# Shaping a nanobody against an antitoxin domain

The site on this Actinomycetota protein, an antitoxin Xre/MbcA/ParS-like toxin-binding domain-containing protein, mixes hydrophobic side chains with acids, a glutamine and exposed loop backbone. A binder must cover the greasy parts while offering hydrogen bonds to the polar groups it takes out of water.

Target sequence: MSTQSTIARGDLRAYEESVRLATPELVERLRDLLGAKLVAYLGSVQETRAVRQWADVDDARTPSTDVVNRLRMAYRIAALLRGKDSAAVVQAWFQGMNPRLDDVAPARLLREGDLEQVGPSILAAARAFAAAG

Starting nanobody: DVQLQESGGGSVQAGGSLTLSCTASGLTSRIYLMGWYRQAPGKERELIATILRSGTTNYKDSVQGRFIITRDNTGDNTKSTVTLQMNRLKPEDTAVYYCNTFALGTKTSTWGQGTRVTVSS

Here is the predicted structure of the unmutated complex.
């Protein structure tokens, strides 16, 4: 079983989780992985109170479709990386300039880029990081 | 502002090759990525290839190994040219091909007018 095969299976599992989870649970798990401030940044909101409200199953507050899709991609990546590294390492990876992404941090690229255009590149960078570890 | 000029395209028999070109001019230093989309008759427009300023590429599975995207940032920050070499063309590749640029800092896209490619069996 090759390293690429193992990473590909891990990515598939992370993807399936990301699409299966309802938005409140997705946000709750993502907050546990990345912390509330980074989730707020990815969700384009100023305050972590919004993140708490998104995670509240009794609250009707749902982020926009674009934000939900962005958070699903972030969850897919974070869960893949968490399989081999601590949450602290995963959080650092999202926030650090990445040479595979022309020195743009993955979190910034997720927040500001068109997900269809940038998602494959970010995922490839995440898979490369997982393979190196 | 960025302006795009596309060229290339046309008709070719299956198995043939074509090269599309797209030159971005103006404020090109802000372009984070360049790419190619296509839209086949009756279908939605789809992203097929992207390239970063550094040369990092991504391809849709249906064109992987047949299409090659390259980017030339010759000169300073006034011009960027992206090229799509399309090999082993199939009738299913018949579409209008659109060049696209994305500027990260301003979150803006610029689109070409489209270049028709027809692949006959």
């Amino acid at each position: 079983m090759s390293t690429q095969s193992t990473i590909a299976r891990g990515d598939l599992r992370a993807y399936e989780e990301s699409v299966r989870l309802a938005t409140p649970e997705l946000v709750e798990r993502l907050r546990d992985l990345l912390g509330a401030k980074l989730v707020a940044y990815l969700g384009s909101v100023q305050e972590t109170r919004a993140v708490r409200q998104w995670a509240d199953v009794d609250d009707a507050r749902t982020p926009s479709t674009d934000v939900v899709n962005r958070l699903r991609m972030a969850y897919r990546i974070a869960a893949l990386l968490r399989g081999k590294d601590s949450a602290a390492v995963v959080q650092a990876w999202f926030q650090g300039m990445n040479p595979r992404l022309d020195d743009v941090a993955p979190a910034r690229l997720l927040r500001e880029g068109d997900l269809e255009q940038v998602g494959p590149s970010i995922l490839a960078a995440a898979r490369a990081f997982a393979a190196a570890g | 502002d960025v302006q795009l000029q596309e060229s290339g395209g046309g008709s070719v028999q299956a198995g043939g090759s074509l090269t599309l070109s797209c030159t971005a001019s103006g404020l090109t230093s802000r372009i984070y990525l360049m790419g190619w989309y296509r839209q086949a008759p009756g279908k939605e427009r789809e992203l097929i290839a992207t390239i970063l300023r550094s040369g990092t590429t991504n391809y849709k599975d249906s064109v992987q190994g047949r299409f090659i995207i390259t980017r030339d940032n010759t000169g300073d920050n006034t011009k960027s040219t992206v090229t799509l070499q399309m090999n082993r063309l199939k009738p299913e590749d018949t579409a209008v091909y659109y060049c696209n640029t994305f500027a990260l800092g301003t979150k803006t896209s610029t689109w070409g007018q489209g270049t028709r490619v027809t692949v006959s069996s």

All structures and outcomes here come from a model, with nothing measured at the bench. Numbering runs sequentially along each chain, not by an antibody scheme. Target residues are labelled as such; all others are the binder's. Each round modifies the template, the best design so far.

## CDR1 and CDR2 at the target's helix and loop

Round 1 makes L33Y+L52K. In CDR1, L33 rests on target Q117, while L52 in CDR2 lies against target L101 and D102. Predicted affinity decreases sharply, and the model finds no reliable pose. A bulky ring and a charge in place of two packed leucines could each be responsible.

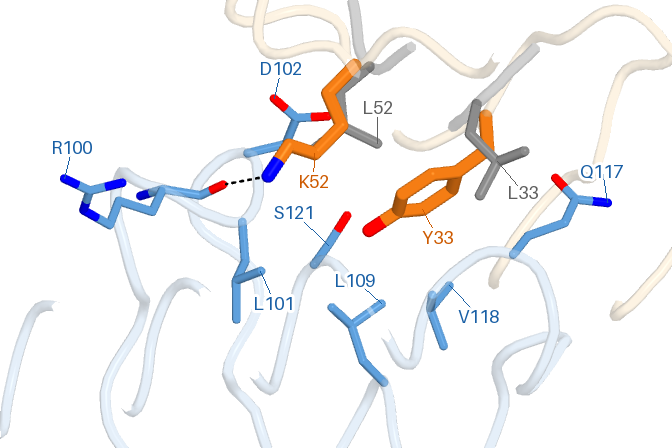
L52K and L33Y near target L101, D102 and Q117, with old side chains gray, new ones orange and target residues blue. Throughout, dashed lines are the polar contacts of just the one model drawn; only those that persist from model to model count as bonds in the text.

Round 2 tries L33I+T56L, changing the leucine on target Q117 and a CDR2 threonine that grazes target R100. Predicted binding is about unchanged, so the template stays. L56 settles on target S121, but I33 makes only glancing contacts and Y32 loses its hydrogen bond to the target backbone. Gains and losses may cancel.

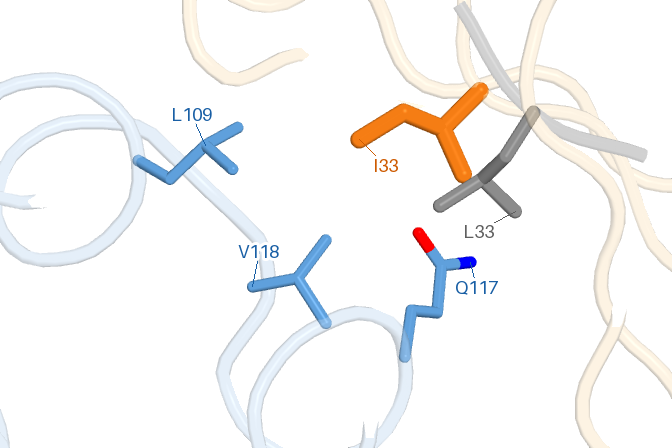
L33I beside target L109, Q117 and V118.

## CDR3 and the hydrophobic patch

Round 3 combines L33D+L104V+K107E+S109P. L33 meets target Q117, which S109 brushes; L104 covers target V104, L109 and E112; and K107 also leans on that glutamate. By the model, the variant is far less likely to bind, and its placement is uncertain. New acids near an acidic surface, a shorter hydrophobe and a backbone-constraining proline are all plausible causes.

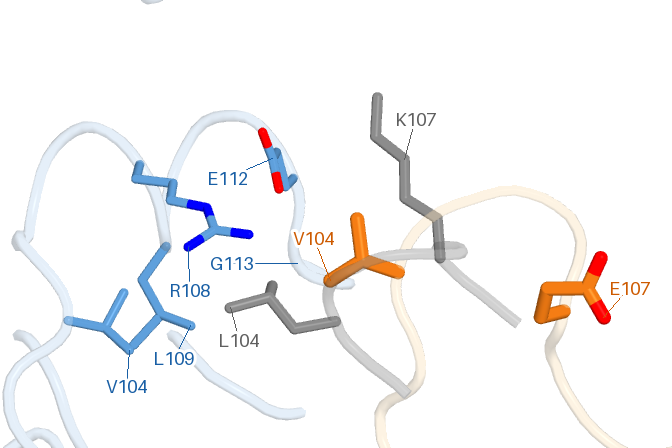
L104V and K107E laid onto the template's pose, near target V104, L109 and E112.

Round 4, L104K+K107Q, alters the leucine on target V104 and L109 and the lysine beside target E112. The predicted loss is large, with no dependable pose. Charge probably suits the hydrophobic patch poorly, although removing K107's attraction to the glutamate may also matter.

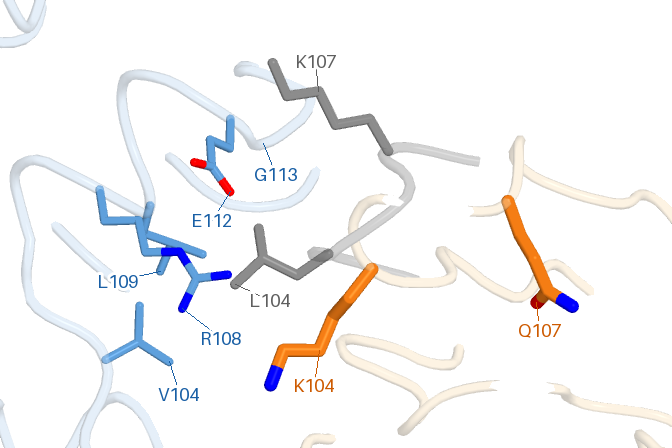
L104K and K107Q overlaid on the template's pose, with target V104, L109 and E112.

## Along the target from G113 to S121

Round 5 makes L33M+N58R. L33 contacts target Q117, and N58 in CDR2 sits on target P120 while hydrogen-bonding to target S121. The variant is predicted to bind more weakly. M33 additionally reaches target V118, whereas R58 keeps both neighbours but drops the hydrogen bond. A long, charged side chain may fit badly against this helix.

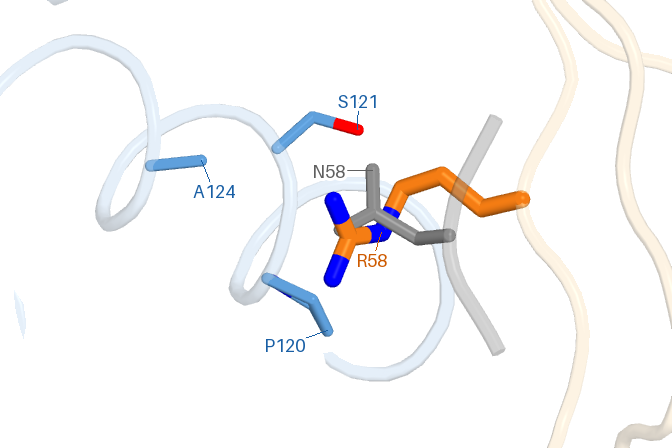
N58R facing target P120, S121 and A124.

Round 6 introduces F102Y+S109T in CDR3, where F102 lies on target G113 and S109 skims target Q117. Predicted affinity increases greatly, and this becomes the template. Y102 hydrogen-bonds to the backbone of target D114 and spreads over target G113, D114, Q117 and V118. T109 bonds to target Q117, while framework Y37 shifts its bond from that glutamine to target E116. Both replacements plausibly satisfy polar groups within the interface, so neither can take sole credit.

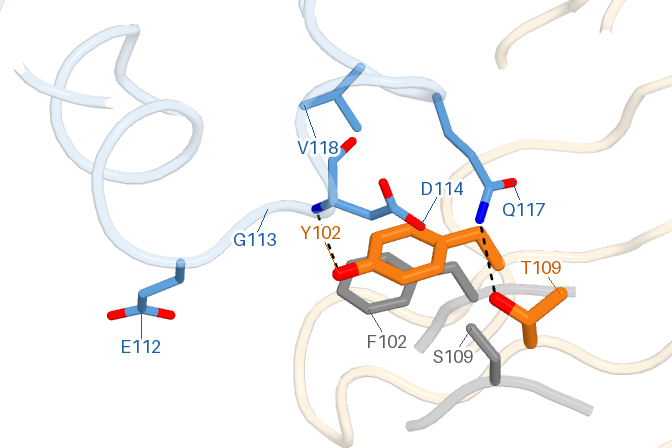
F102Y and S109T with target G113, D114, Q117 and V118.

Round 7 tests T56D+Y102N+L104F+G105N. In this template, T56 and Y102 bond to the backbone of target R100 and D114 respectively, L104 covers the hydrophobic patch, and G105 just reaches target R108. The result is far inferior by the score and cannot be placed with confidence. Losing the tyrosine's ring and hydroxyl is one likely cost, and phenylalanine may crowd the patch.

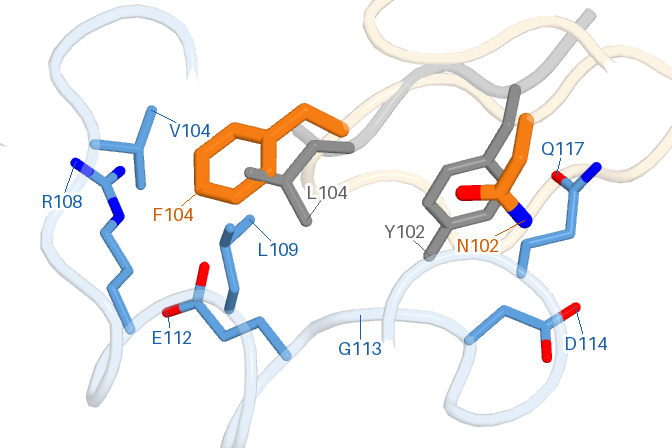
L104F and Y102N near target V104, L109, G113 and D114.

## CDR2 between the loop and the helix

Round 8 makes R53Y+N58Y. R53 bonds through its backbone to target D102, and N58 engages target P120 and S121. Much weaker binding is predicted. Y53 retains the backbone bond, but Y58 lacks the bond to target S121, and Y32, L33 and Y37 each lose a contact. The rings may nudge the whole binder out of position.

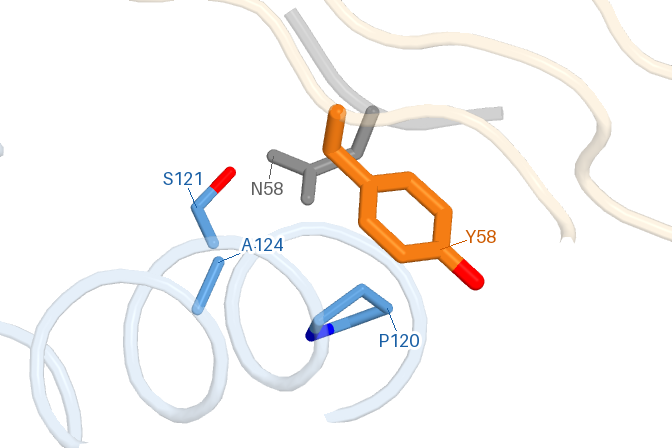
N58Y against target P120, S121 and A124.

Round 9 brings L33I+T56L+N58V+G105S. The outgoing residues touch, in order, target Q117, the target R100 backbone, target P120 and S121, and, faintly, target R108. This is a predicted gain, and all four enter the template. I33 and S105 keep similar contacts, while L56 covers target S121 and V58 covers target P120 and S121. Compact hydrophobic packing seems to repay the hydrogen bonds given up. Since L33I+T56L was neutral earlier, the other pair may matter, though the template has also changed.

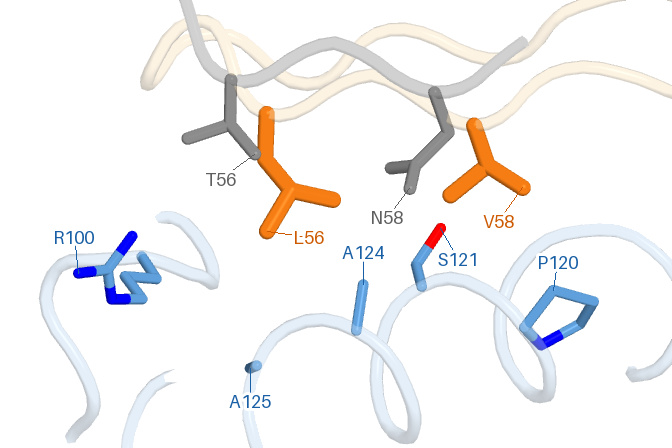
N58V and T56L beside target R100, P120 and S121.

Round 10 applies T50A+R53A+L56Y+Y102F. T50 rests on target Q117, R53 bonds to target D102, L56 covers target S121, and Y102 now bonds to the backbone of target E112. Predicted affinity decreases steeply, leaving no trustworthy pose. Removing the hydroxyl at 102 is a suspect, as are lost packing at 50 and added bulk at 56.

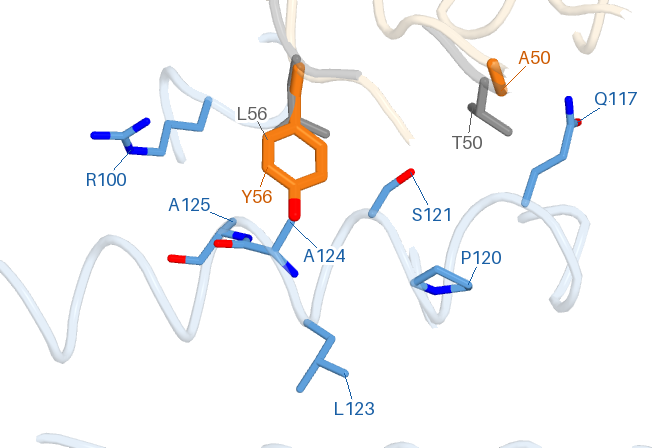
L56Y and T50A laid onto the template's pose, near target R100, Q117 and S121.

Round 11 is L52T+R53S, at the leucine on target L101 and the arginine whose backbone holds target D102. The model rates it less likely to bind. S53 bonds to that aspartate, but T52 only brushes its neighbours. Threonine is probably too short and polar to cover the target leucine.

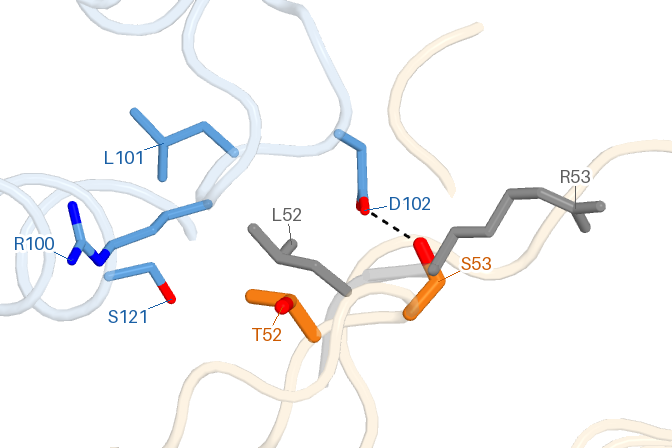
L52T and R53S along target R100, L101 and D102.

Round 12 pairs R53Y+S105G, at the backbone link to target D102 and a faint contact with target R108. A predicted loss follows. Both contacts persist and R30 gains a salt bridge to target D103, though S54 stops packing against target R100. The contacts offer no clear explanation.

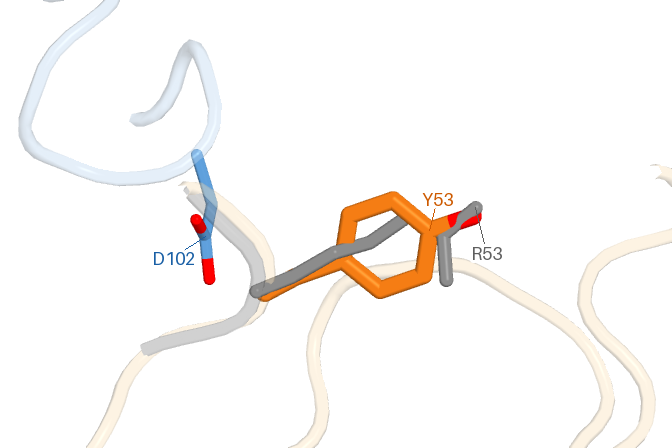
R53Y next to target D102.

## Target Q117 and the flanking loops

Round 13 makes G35S+T57A. G35 in CDR1 scarcely reaches target Q117, and T57 in CDR2 has no lasting target contact. The variant is predicted to bind more tightly and becomes the template. S35 and Y37 both gain hydrogen bonds to target Q117, while A57 remains without a steady partner. Better pairing of the glutamine's amide may help, but an indirect effect of A57 is also possible.

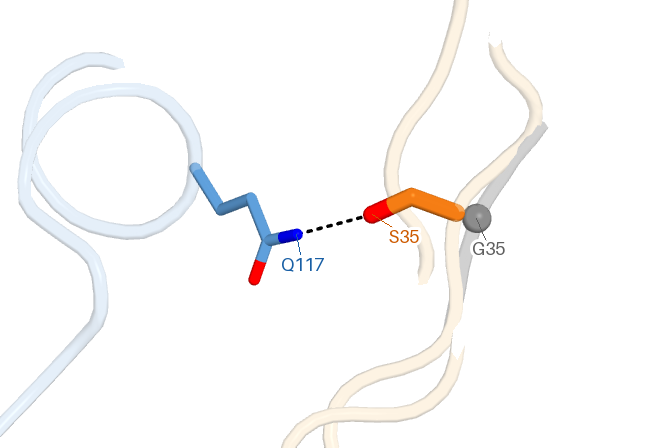
G35S beside target Q117.

Round 14 tries L56I+Y102R. L56 spans target R100 and S121, while Y102 lies over target G113 and D114 and bonds to the target E112 backbone. By the score this is far inferior, with no convincing pose. Despite the nearby acids, arginine may be a poor substitute for a ring lying on backbone, although isoleucine's different branching could contribute.

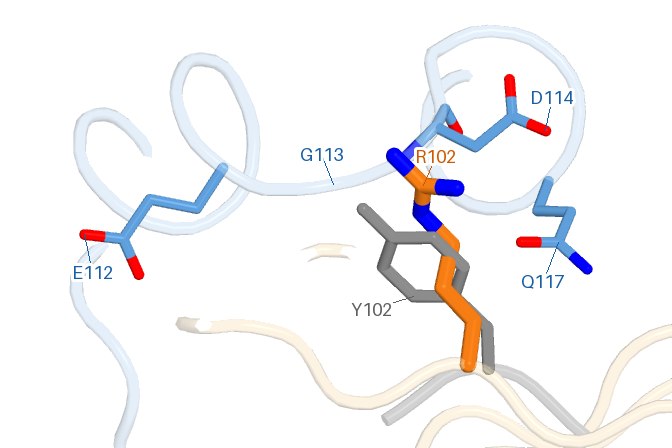
Y102R among target E112, G113, D114 and Q117.

Round 15 makes S54V+V58T. S54 hydrogen-bonds to target R100 and D102, and V58 touches target P120. Predicted affinity holds about level, and the template is kept. V54 trades side-chain bonds for packing yet retains its backbone bond to target D102, while T58 meets target P120 and S121. Both positions appear to accept small residues of either polarity.

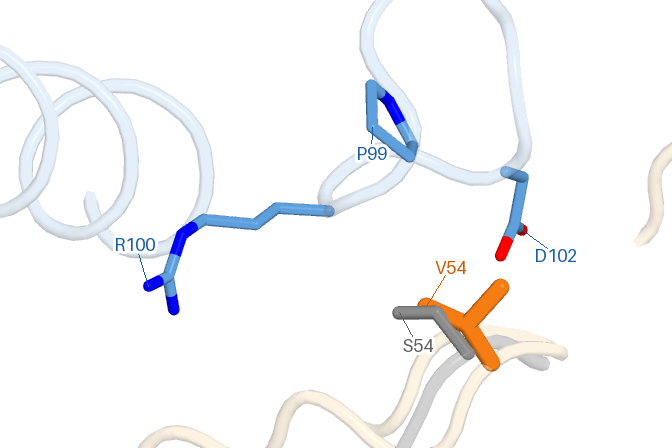
S54V near target P99, R100 and D102.

Round 16 tests S35G+R53Q, where S35 bonds to target Q117 and the R53 backbone to target D102. By the model, binding is about as likely as before, so neither replacement is kept. Q53 preserves the backbone bond and rests on the aspartate, while positions 35 and 37 lose their bonds to target Q117. Either those bonds are dispensable or Q53 compensates.

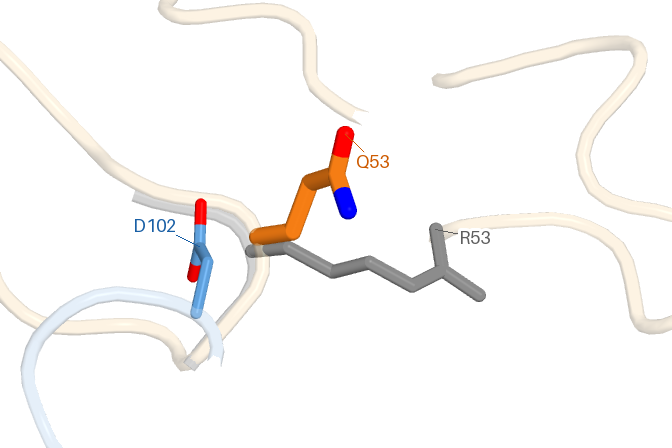
R53Q alongside target D102.

## The whole interface

The best design comes from round 13 and is predicted to bind far more tightly than the start, with a confidently modelled interface. It carries L33I+G35S+T56L+T57A+N58V+F102Y+G105S+S109T.

Final sequence: DVQLQESGGGSVQAGGSLTLSCTASGLTSRIYIMSWYRQAPGKERELIATILRSGLAVYKDSVQGRFIITRDNTGDNTKSTVTLQMNRLKPEDTAVYYCNTYALSTKTTTWGQGTRVTVSS

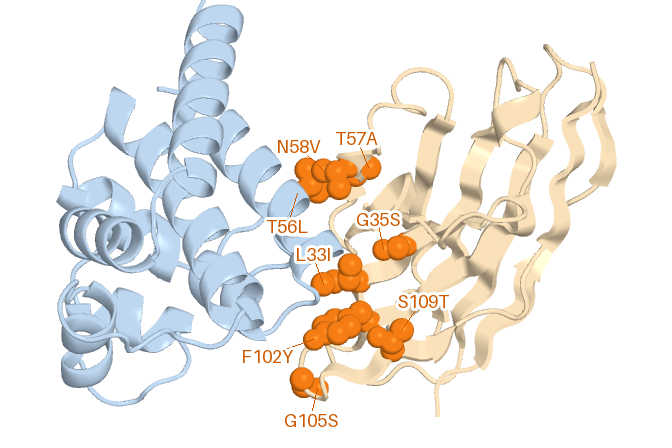
The final complex, with the target pale blue, the binder pale orange and side chains that differ from the start as orange spheres.

The predictions favor tyrosine at 102, lying on and bonding to the target backbone around G113, and leucine at 104 over target V104 and L109. Around target Q117 they favor leucine or isoleucine at 33 and neutral hydrogen-bonding partners such as Y37 and N100, with S35 possibly optional. T109 accompanies the largest gain, though its bond is absent from the final model.

In CDR2, the preferred pattern is leucine at 52 on target L101, backbone bonds from 53 and 54 to target D102, leucine at 56, and a compact residue at 58 against target P120. Because replacements always come in groups, the warnings are provisional: the predictions argue against charge at 33, 52, 102 or 104, shortening 52, tyrosine at 33, 53 or 56, and bulk at 58.